Mutations in a minibinder against a halobacterial ArsR family regulator

One arginine stood out on the target, an ArsR family transcriptional regulator from Halobacteria: it both hydrogen-bonded to the backbone of the starting binder and lay against its nonpolar side chains. The binder was a 66-residue, three-helix protein. All structures and binding outcomes here were computed, and none were measured.

Target sequence: MDSEERVRAVTETLTEPRDASWAAEQAKVDYKTARKYLEKFVADGRLRTVENDRTTRYYPNPRRQFFAELENLAATHTKAELTDELIAMSERIEAWQETYEVADAGELRTTLDESLSVEKRRERERVVDDWEYTERVRTLVRHAIRLYDDLERFAATNSPAAVGAGGDG

Starting binder: MLYERARRVLRRLRRRAGPRGGFQYVFLELRLSRAVARLERARDARDDEEAERAEFEIEVLVRQAR

This is the structural model for those sequences.
Amino acid sequence: MDSEERVRAVTETLTEPRDASWAAEQAKVDYKTARKYLEKFVADGRLRTVENDRTTRYYPNPRRQFFAELENLAATHTKAELTDELIAMSERIEAWQETYEVADAGELRTTLDESLSVEKRRERERVVDDWEYTERVRTLVRHAIRLYDDLERFAATNSPAAVGAGGDG
Amino acid sequence: MLYERARRVLRRLRRRAGPRGGFQYVFLELRLSRAVARLERARDARDDEEAERAEFEIEVLVRQAR
Repeated sequence: MDSEERVRAVTETLTEPRDASWAAEQAKVDYKTARKYLEKFVADGRLRTVENDRTTRYYPNPRRQFFAELENLAATHTKAELTDELIAMSERIEAWQETYEVADAGELRTTLDESLSVEKRRERERVVDDWEYTERVRTLVRHAIRLYDDLERFAATNSPAAVGAGGDG
Repeated sequence: MLYERARRVLRRLRRRAGPRGGFQYVFLELRLSRAVARLERARDARDDEEAERAEFEIEVLVRQAR
């Protein structure tokens, strides 16, 4: 992996804003190299910045990440496969609604205040976590299905040339 | 294994963040799953260069999730 690839991989995994020194350490590159690529990624729209005191910290652009995930889903699955996954996730959500007699994960979360055994509380906490995750993945899949025909139609007509994608973000 | 540890930590962080965590941790979990799948395919294909790329990505995810 070259230095730019290493810095990109580190920045795409950030869970909180980090400065250039931290990124350089994780990517195993010198500070000037890390800062150069971090600023490039900001200019490309991959990263955003926040300023605290004298420190610039970098974090992933969430809108850019969202569309990247849609692209990955469409590139690695057929529309039929995505549709099957959407149905399976919807059925899973319906099963939770029926089992716990609640409309959504938020409502299930409110039941954690009730008198429950430690085991029952932990089970419901896992369900809330899995339900919220499933809802978000279902949202991604739903959008990937909606955009799928447009992406396929565009690819079938003419593959987009690589136009120096490092342009505007 | 390190990636399994990273998955558990990411799930814990996502759980603590709740609805406010949004898609950030979902994206990280999906990225980890893809990196693991990519590593497995690279090893089956004996593609050392691709395996190194996948291993680096998993390593970086594990460090973030500590």

That arginine, target R136, met the binder around the loop between helices 1 and 2. Binder helix 2 also reached target T15, E69 and L140, while helix 3 covered target M1, A9, V10 and T13. Each round mutated the best design so far, called the baseline.

Round 1. With R53N and E59R, the binder was predicted to bind about equally well, and the baseline stayed. On helix 3, N53 gave up arginine's salt bridge with target E5 but still touched M1 and hydrogen-bonded to its backbone. Binder E59 had only grazed target K28, and R59 found no steady partner. The salt bridge appeared replaceable.

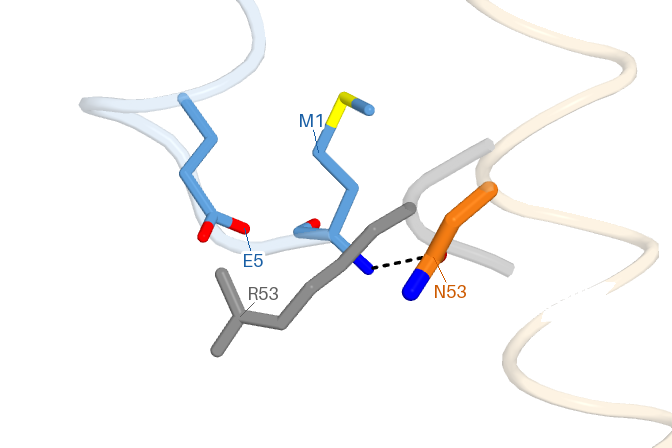
R53N near target M1 and E5, with the old side chain in gray, the new one in orange and target residues in blue. In every panel, a dashed line is a polar contact in that particular model; the description keeps to bonds found in a majority of the models.

Round 2. A65Y improved predicted binding and entered the baseline. Alanine at the end of helix 3 had made no steady contact. Tyrosine lay against target T15 and hydrogen-bonded to its side chain and to the backbone of T13 and T15, so its length and hydroxyl probably accounted for the gain. Elsewhere, binder A17 and E29 gained hydrogen bonds to target R136 and Y133, while binder R14 lost its bonds to target D129.

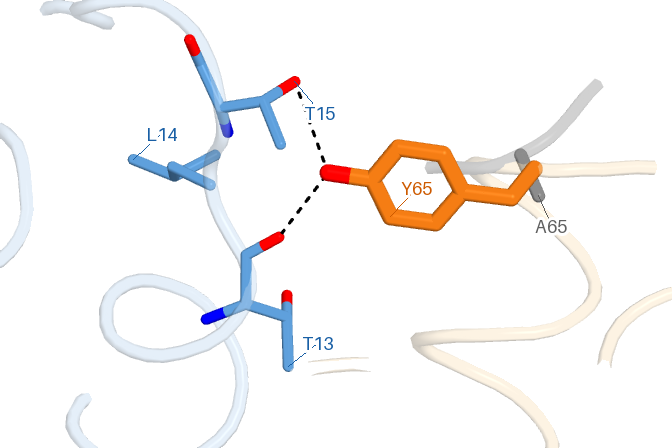
A65Y beside target T13, L14 and T15.

Round 3. R15Y, L30T and R53H together were expected to weaken the complex greatly and were dropped. Binder R15 had skimmed target D129, L30 had rested on target E69, and R53 had paired with target E5. The variant could not be placed reliably, so the loss could not be traced to one mutation.

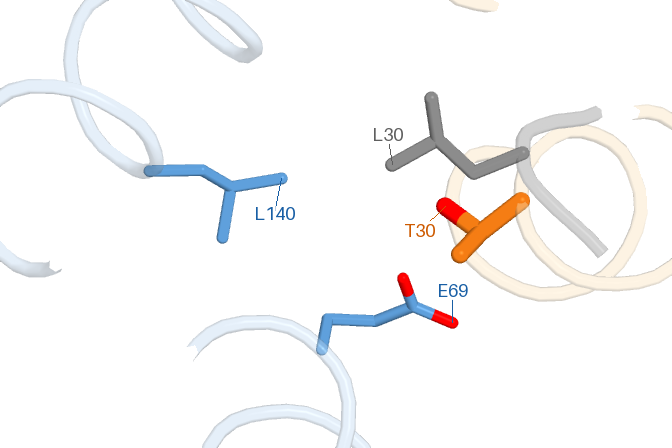
L30T near target E69 and L140, with the variant laid onto the earlier design's pose.

Round 4. The binder with F23G and Q24H fell far below the baseline in predicted binding. On helix 2, F23 had lain against target R136, T139 and L140, and Q24 against target T15. Glycine removes the side chain and tends to destabilize helices, either of which could have mattered, but no dependable pose emerged to show it.

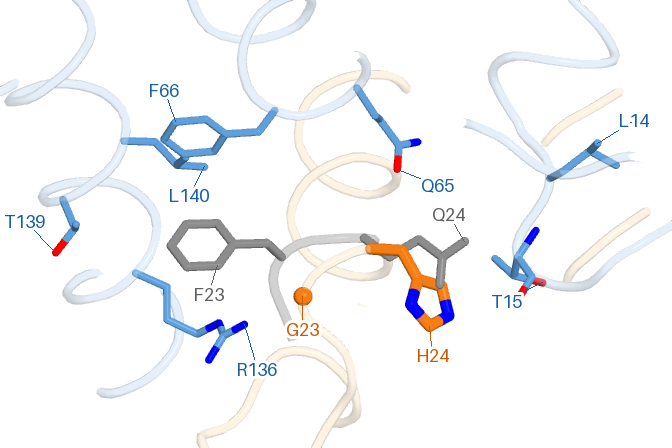
F23G and Q24H with target T15, F66, R136, T139 and L140.

Round 5. Versus the baseline, the variant with Q24H and V26K was predicted to be a much weaker binder. Its placement was again uncertain. Binder V26 had packed against target Y133 and R136, where lysine would bring one positive charge toward another. However, Q24H was shared with round 4 and could have contributed to both losses.

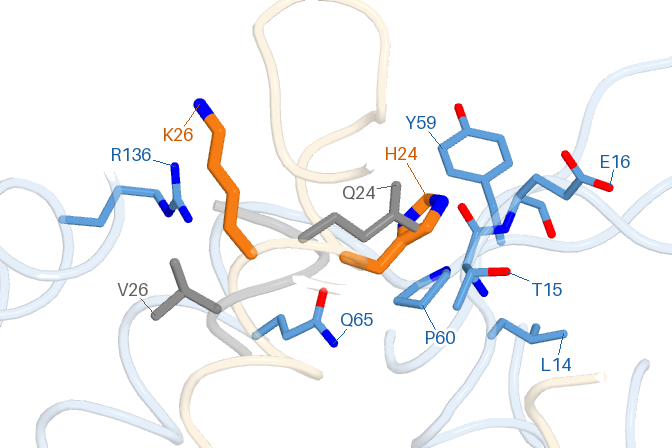
Q24H and V26K with target T15, P60, Q65 and R136.

Round 6. With R14E alone, the binder was predicted to bind far worse, and arginine was kept. On helix 1, R14 had rested on target Y133. Glutamate instead formed a salt bridge with target R136, and binder R11 paired with target D130, but binder F56 left target V10 and binder Y65 lost a hydrogen bond to target T15. The new charge pairs may have drawn the binder into a poorer fit.

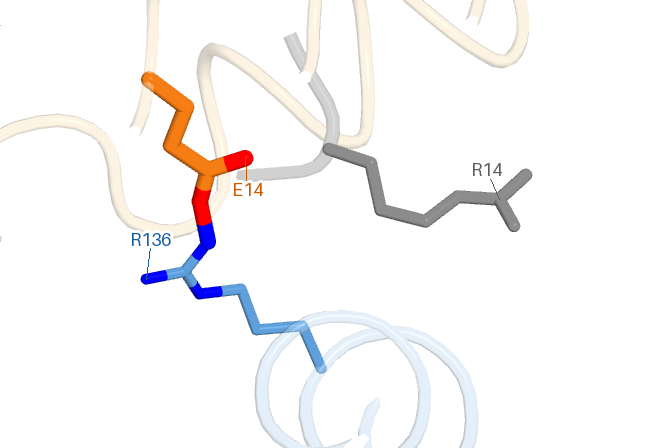
R14E and target R136, with the old binder laid onto the new pose.

Round 7. R53H with V60L had little effect on predicted binding and was not adopted. H53 stayed on target M1 without the E5 salt bridge, echoing round 1 and making R53H a less likely cause of the loss in round 3. The larger L60 added target A9 to valine's contacts with V10 and T13, but binder F56 lost V10, suggesting that the packing was merely redistributed.

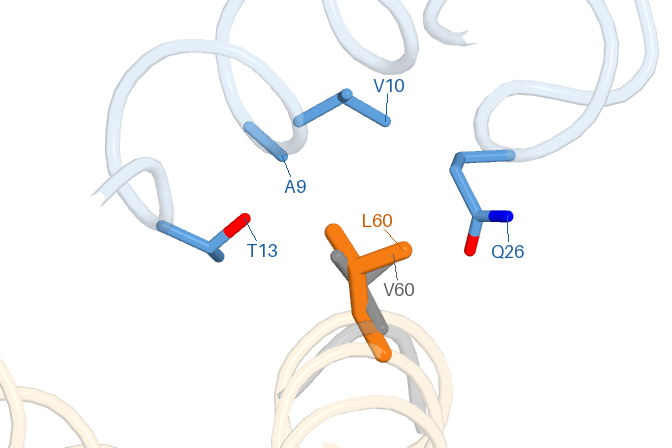
V60L with target A9, V10, T13 and Q26.

Round 8. A17V, Q24Y and R63N were expected to weaken the complex and were set aside. V17 lacked the backbone hydrogen bond that alanine had made to target R136, perhaps because a branched side chain fitted the end of helix 1 poorly. Y24 lay on target P60 instead of T15, and N63 lost arginine's faint contact with target Q26. Binder Y65 also lost its bond to the target T13 backbone.

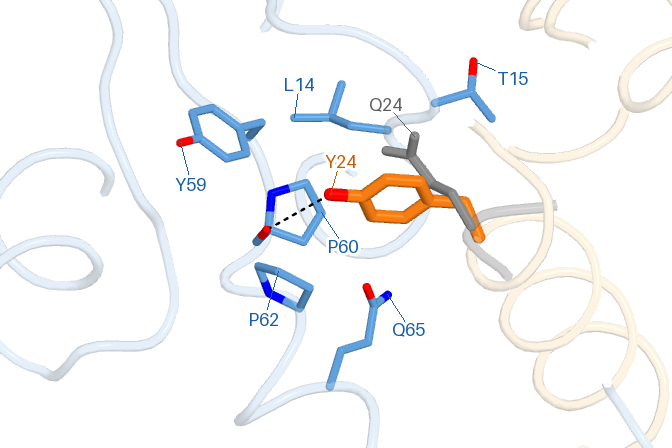
Q24Y with target T15, Y59, P60 and Q65.

Round 9. The binder with F23R and Y25F was predicted to underperform the baseline by a wide margin. Arginine put a positive charge where the ring of F23 had met target R136 and L140, and Y25F removed a hydroxyl from a residue resting on target T15. Charge repulsion was a plausible cause, though the pose was too uncertain to confirm it.

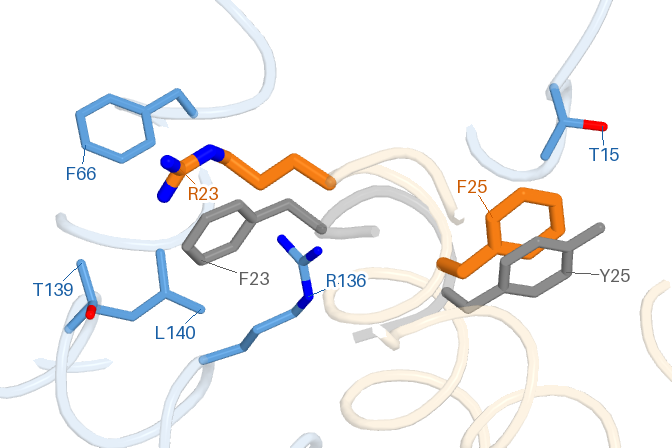
F23R and Y25F with target T15, R136, T139 and L140.

Round 10. Versus the baseline, the variant with Q24G and Q64N was predicted to be the weaker binder. G24 retained almost none of glutamine's contact with target T15. On helix 3, the shorter N64 stayed against target W22 but hydrogen-bonded to Q26 instead of T13. Both mutations thus loosened the hold on the target's T13 to T15 stretch, a possible reason for the decline.

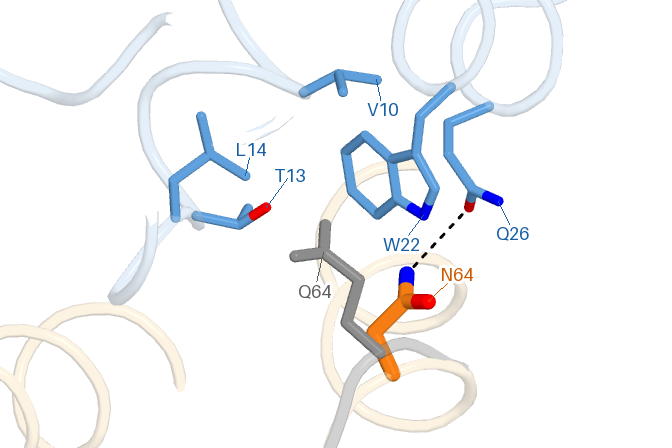
Q64N with target T13, L14, W22 and Q26.

Round 11. With G18F and E52D, the binder was predicted to bind much worse. The backbone of binder G18 had hydrogen-bonded to target R136, whereas F18 only brushed target E132, and neighboring binder A17 lost its own bond to R136. A bulky residue may have distorted this end of helix 1. D52 lost only a marginal contact with target M1, and neither mutation was kept.

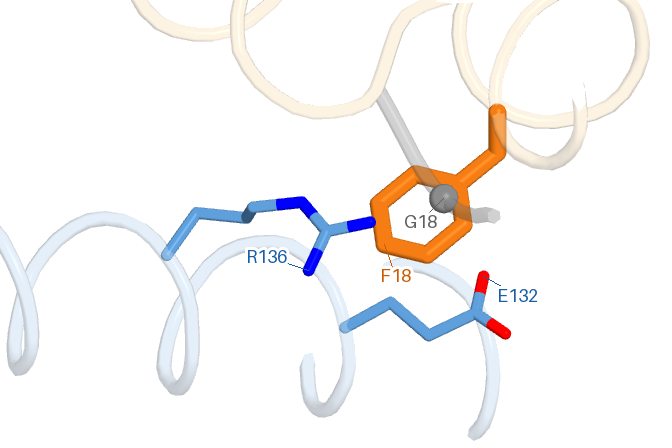
G18F near target E132 and R136, with the old binder laid onto the new pose.

Round 12. L30Y with R34H weakened predicted binding, and the baseline stood. Y30 left target E69 to lie against L73, H77 and V137 and hydrogen-bond to E85. H34 gave up arginine's salt bridge with target E69 and its contact with N72. Binder F23, Q24 and F27 lost target L140, T15 and Q65, respectively, suggesting that helix 2 had shifted at a cost the new contacts did not repay.

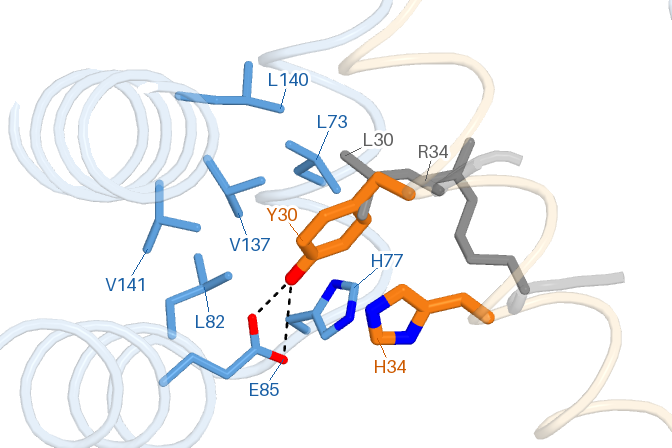
L30Y and R34H with target L73, H77, E85 and V137.

Round 13. R14L, P19L and R31Y were expected to weaken the complex severely and were discarded. Binder R14 had rested on target Y133, loop residue P19 on target E132, and R31 had formed a salt bridge with target E12. Two positive charges were thus removed opposite a largely acidic surface, but without a credible pose the cause remained open.

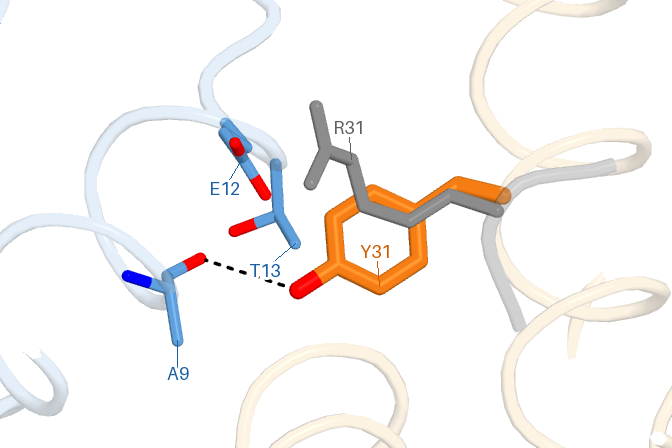
R31Y near target A9, E12 and T13.

Round 14. The binder with E40R and E57F was predicted to outbind the baseline and replaced it. On helix 3, E57 had scarcely reached target A9, whereas F57 packed against E12 and T13. Trading a carboxylate for a ring beside an acidic residue probably helped. Position 40 made no steady contact in either form, although its charge reversal may have contributed. Binder R31 moved its salt bridge from target E12 to E69.

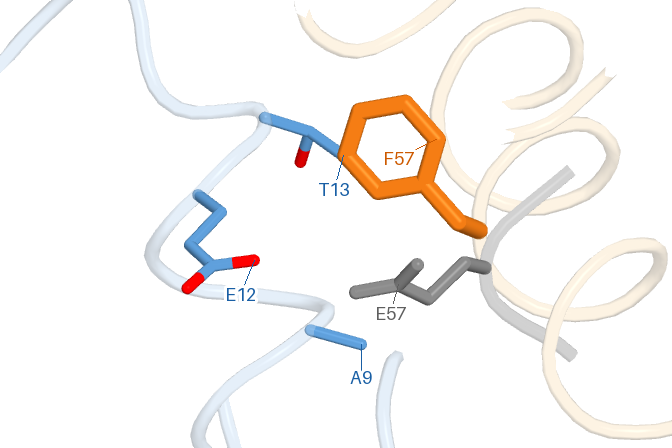
E57F with target A9, E12 and T13.

Round 15. Versus the baseline, the variant with R15K, G18D and F27T was predicted to be a far weaker binder. On helix 2, F27 had spanned target Q65, F66, E69 and L140, but the small T27 reached only Q65. K15 and D18 lost slight contacts, and binder R14 and F23 slipped off target Y133 and R136, respectively. Loss of the ring was a likely factor, though it was not isolated.

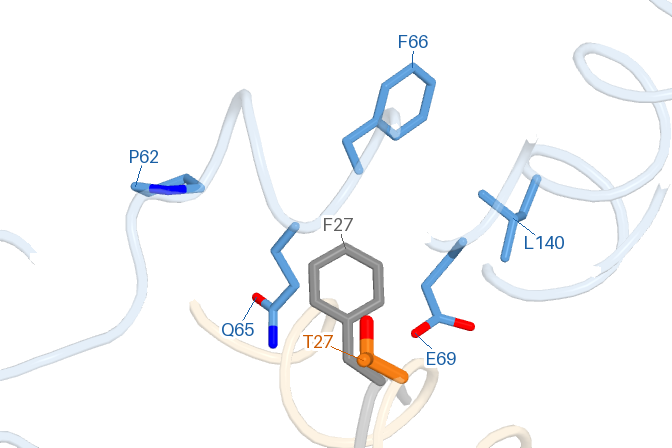
F27T with target Q65, F66, E69 and L140.

Round 16. With F23K, F27R and R63K, the binder was predicted to bind far worse and had no reliable placement. Both phenylalanines that had covered target L140 became positively charged, which would be expected to suit a nonpolar patch beside target R136 poorly. R63K also replaced an arginine that had hydrogen-bonded to target Q26. All were dropped.

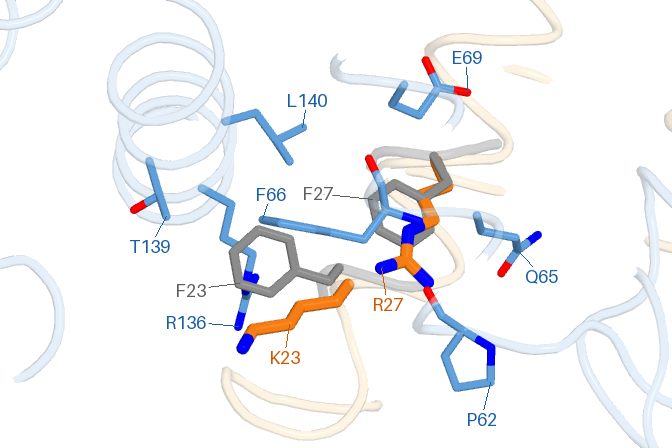
F27R and F23K near target F66, E69, R136 and L140, with the variant laid onto the earlier design's pose.

Round 17. P19R, F23N and F27Y together improved predicted binding and were carried forward. In the loop, R19 kept proline's backbone hydrogen bond to target R136 and added a salt bridge with D129. N23 traded phenylalanine's packing for a hydrogen bond to target R136, so a ring was evidently not essential there. Y27 preserved the contacts with target Q65, E69 and L140, though not F66. The gain could not be assigned to one mutation.

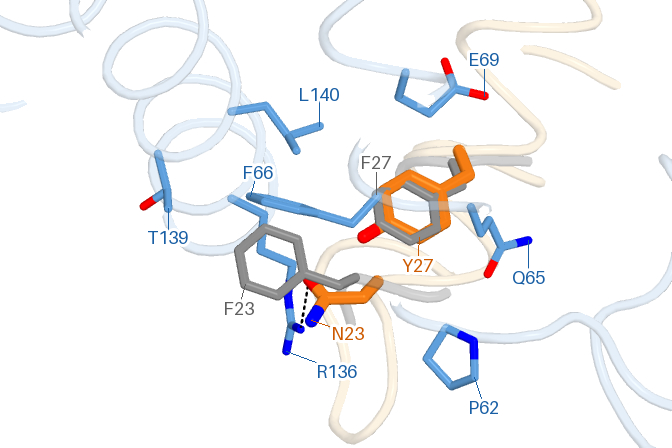
F27Y and F23N with target Q65, E69, R136 and L140.

Round 18. R31K was expected to leave the complex about as strong, and arginine was retained. On helix 2, lysine kept the hydrogen bond to the target E12 backbone and the packing on E69, while its salt bridge moved from E69 to E12. With glutamates on both sides, either long, positive side chain apparently sufficed.

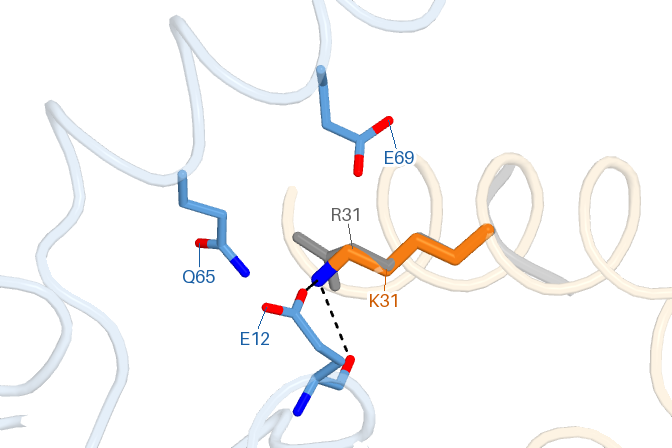
R31K with target E12, Q65 and E69.

Round 19. The binder with R5E, R14E and Y25L was predicted to fall well short of the baseline. Binder position 5 had no steady contact before or after. E14 and L25 barely maintained the earlier contacts with target Y133 and T15, respectively, and binder A17 and N23 lost their hydrogen bonds to target R136. Since R14E alone had been damaging in round 6, it probably contributed here.

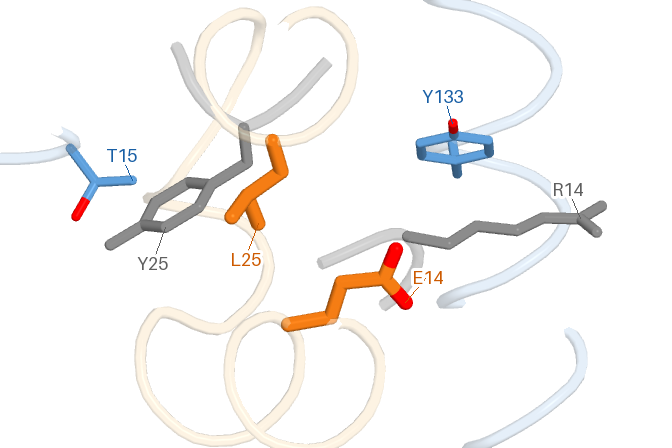
R14E and Y25L near target T15 and Y133, with the old binder laid onto the new pose.

The best design was that of round 17, carrying P19R, F23N, F27Y, E40R, E57F and A65Y. It was predicted to bind far better than the starting binder, with a confidently modelled interface.

Final binder: MLYERARRVLRRLRRRAGRRGGNQYVYLELRLSRAVARLRRARDARDDEEAERAEFFIEVLVRQYR

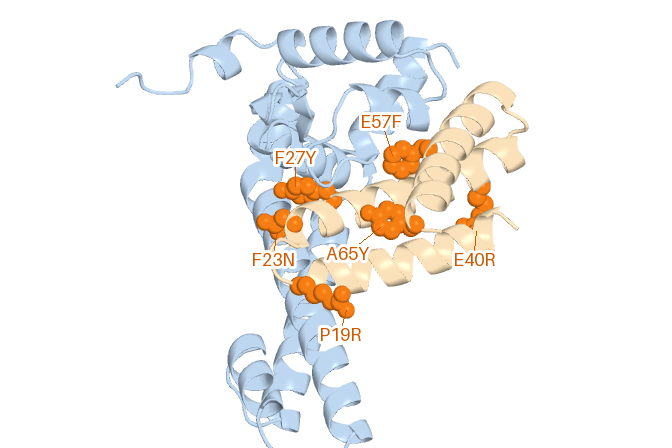
The whole final complex, with the target in pale blue, the binder in pale orange and side chains that differ from the start as orange spheres.

Around target R136, the predictions favored backbone hydrogen bonds from the end of binder helix 1 and the loop, with small residues at 17 and 18. They also favored arginine at binder 14 against target Y133, and accepted arginine at 19 beside target D129. Along helix 2, they favored phenylalanine or neutral, hydrogen-bonding asparagine at 23, glutamine at 24 by target T15, and an aromatic ring at 27 over target L140. Long, positive side chains at binder 31 and 34 suited target E12 and E69.

On helix 3, the predictions favored phenylalanine at 57 against target A9, E12 and T13, and glutamine at 64 by target T13 and W22. Tyrosine at 65 was the only gain isolated to one mutation, although its contacts were no longer evident in the final model. Binder positions 53 and 60 tolerated the substitutions tried.

The predictions most clearly disfavored glutamate at binder 14. With less certainty, because other mutations accompanied them, they also disfavored positive charge at 23, 26 or 27, glycine at 23, threonine at 27, and the replacements tried at 18, 24, 25 and 30. They tended to favor new contacts that left the hold on target R136 and the T13 to T15 stretch largely intact.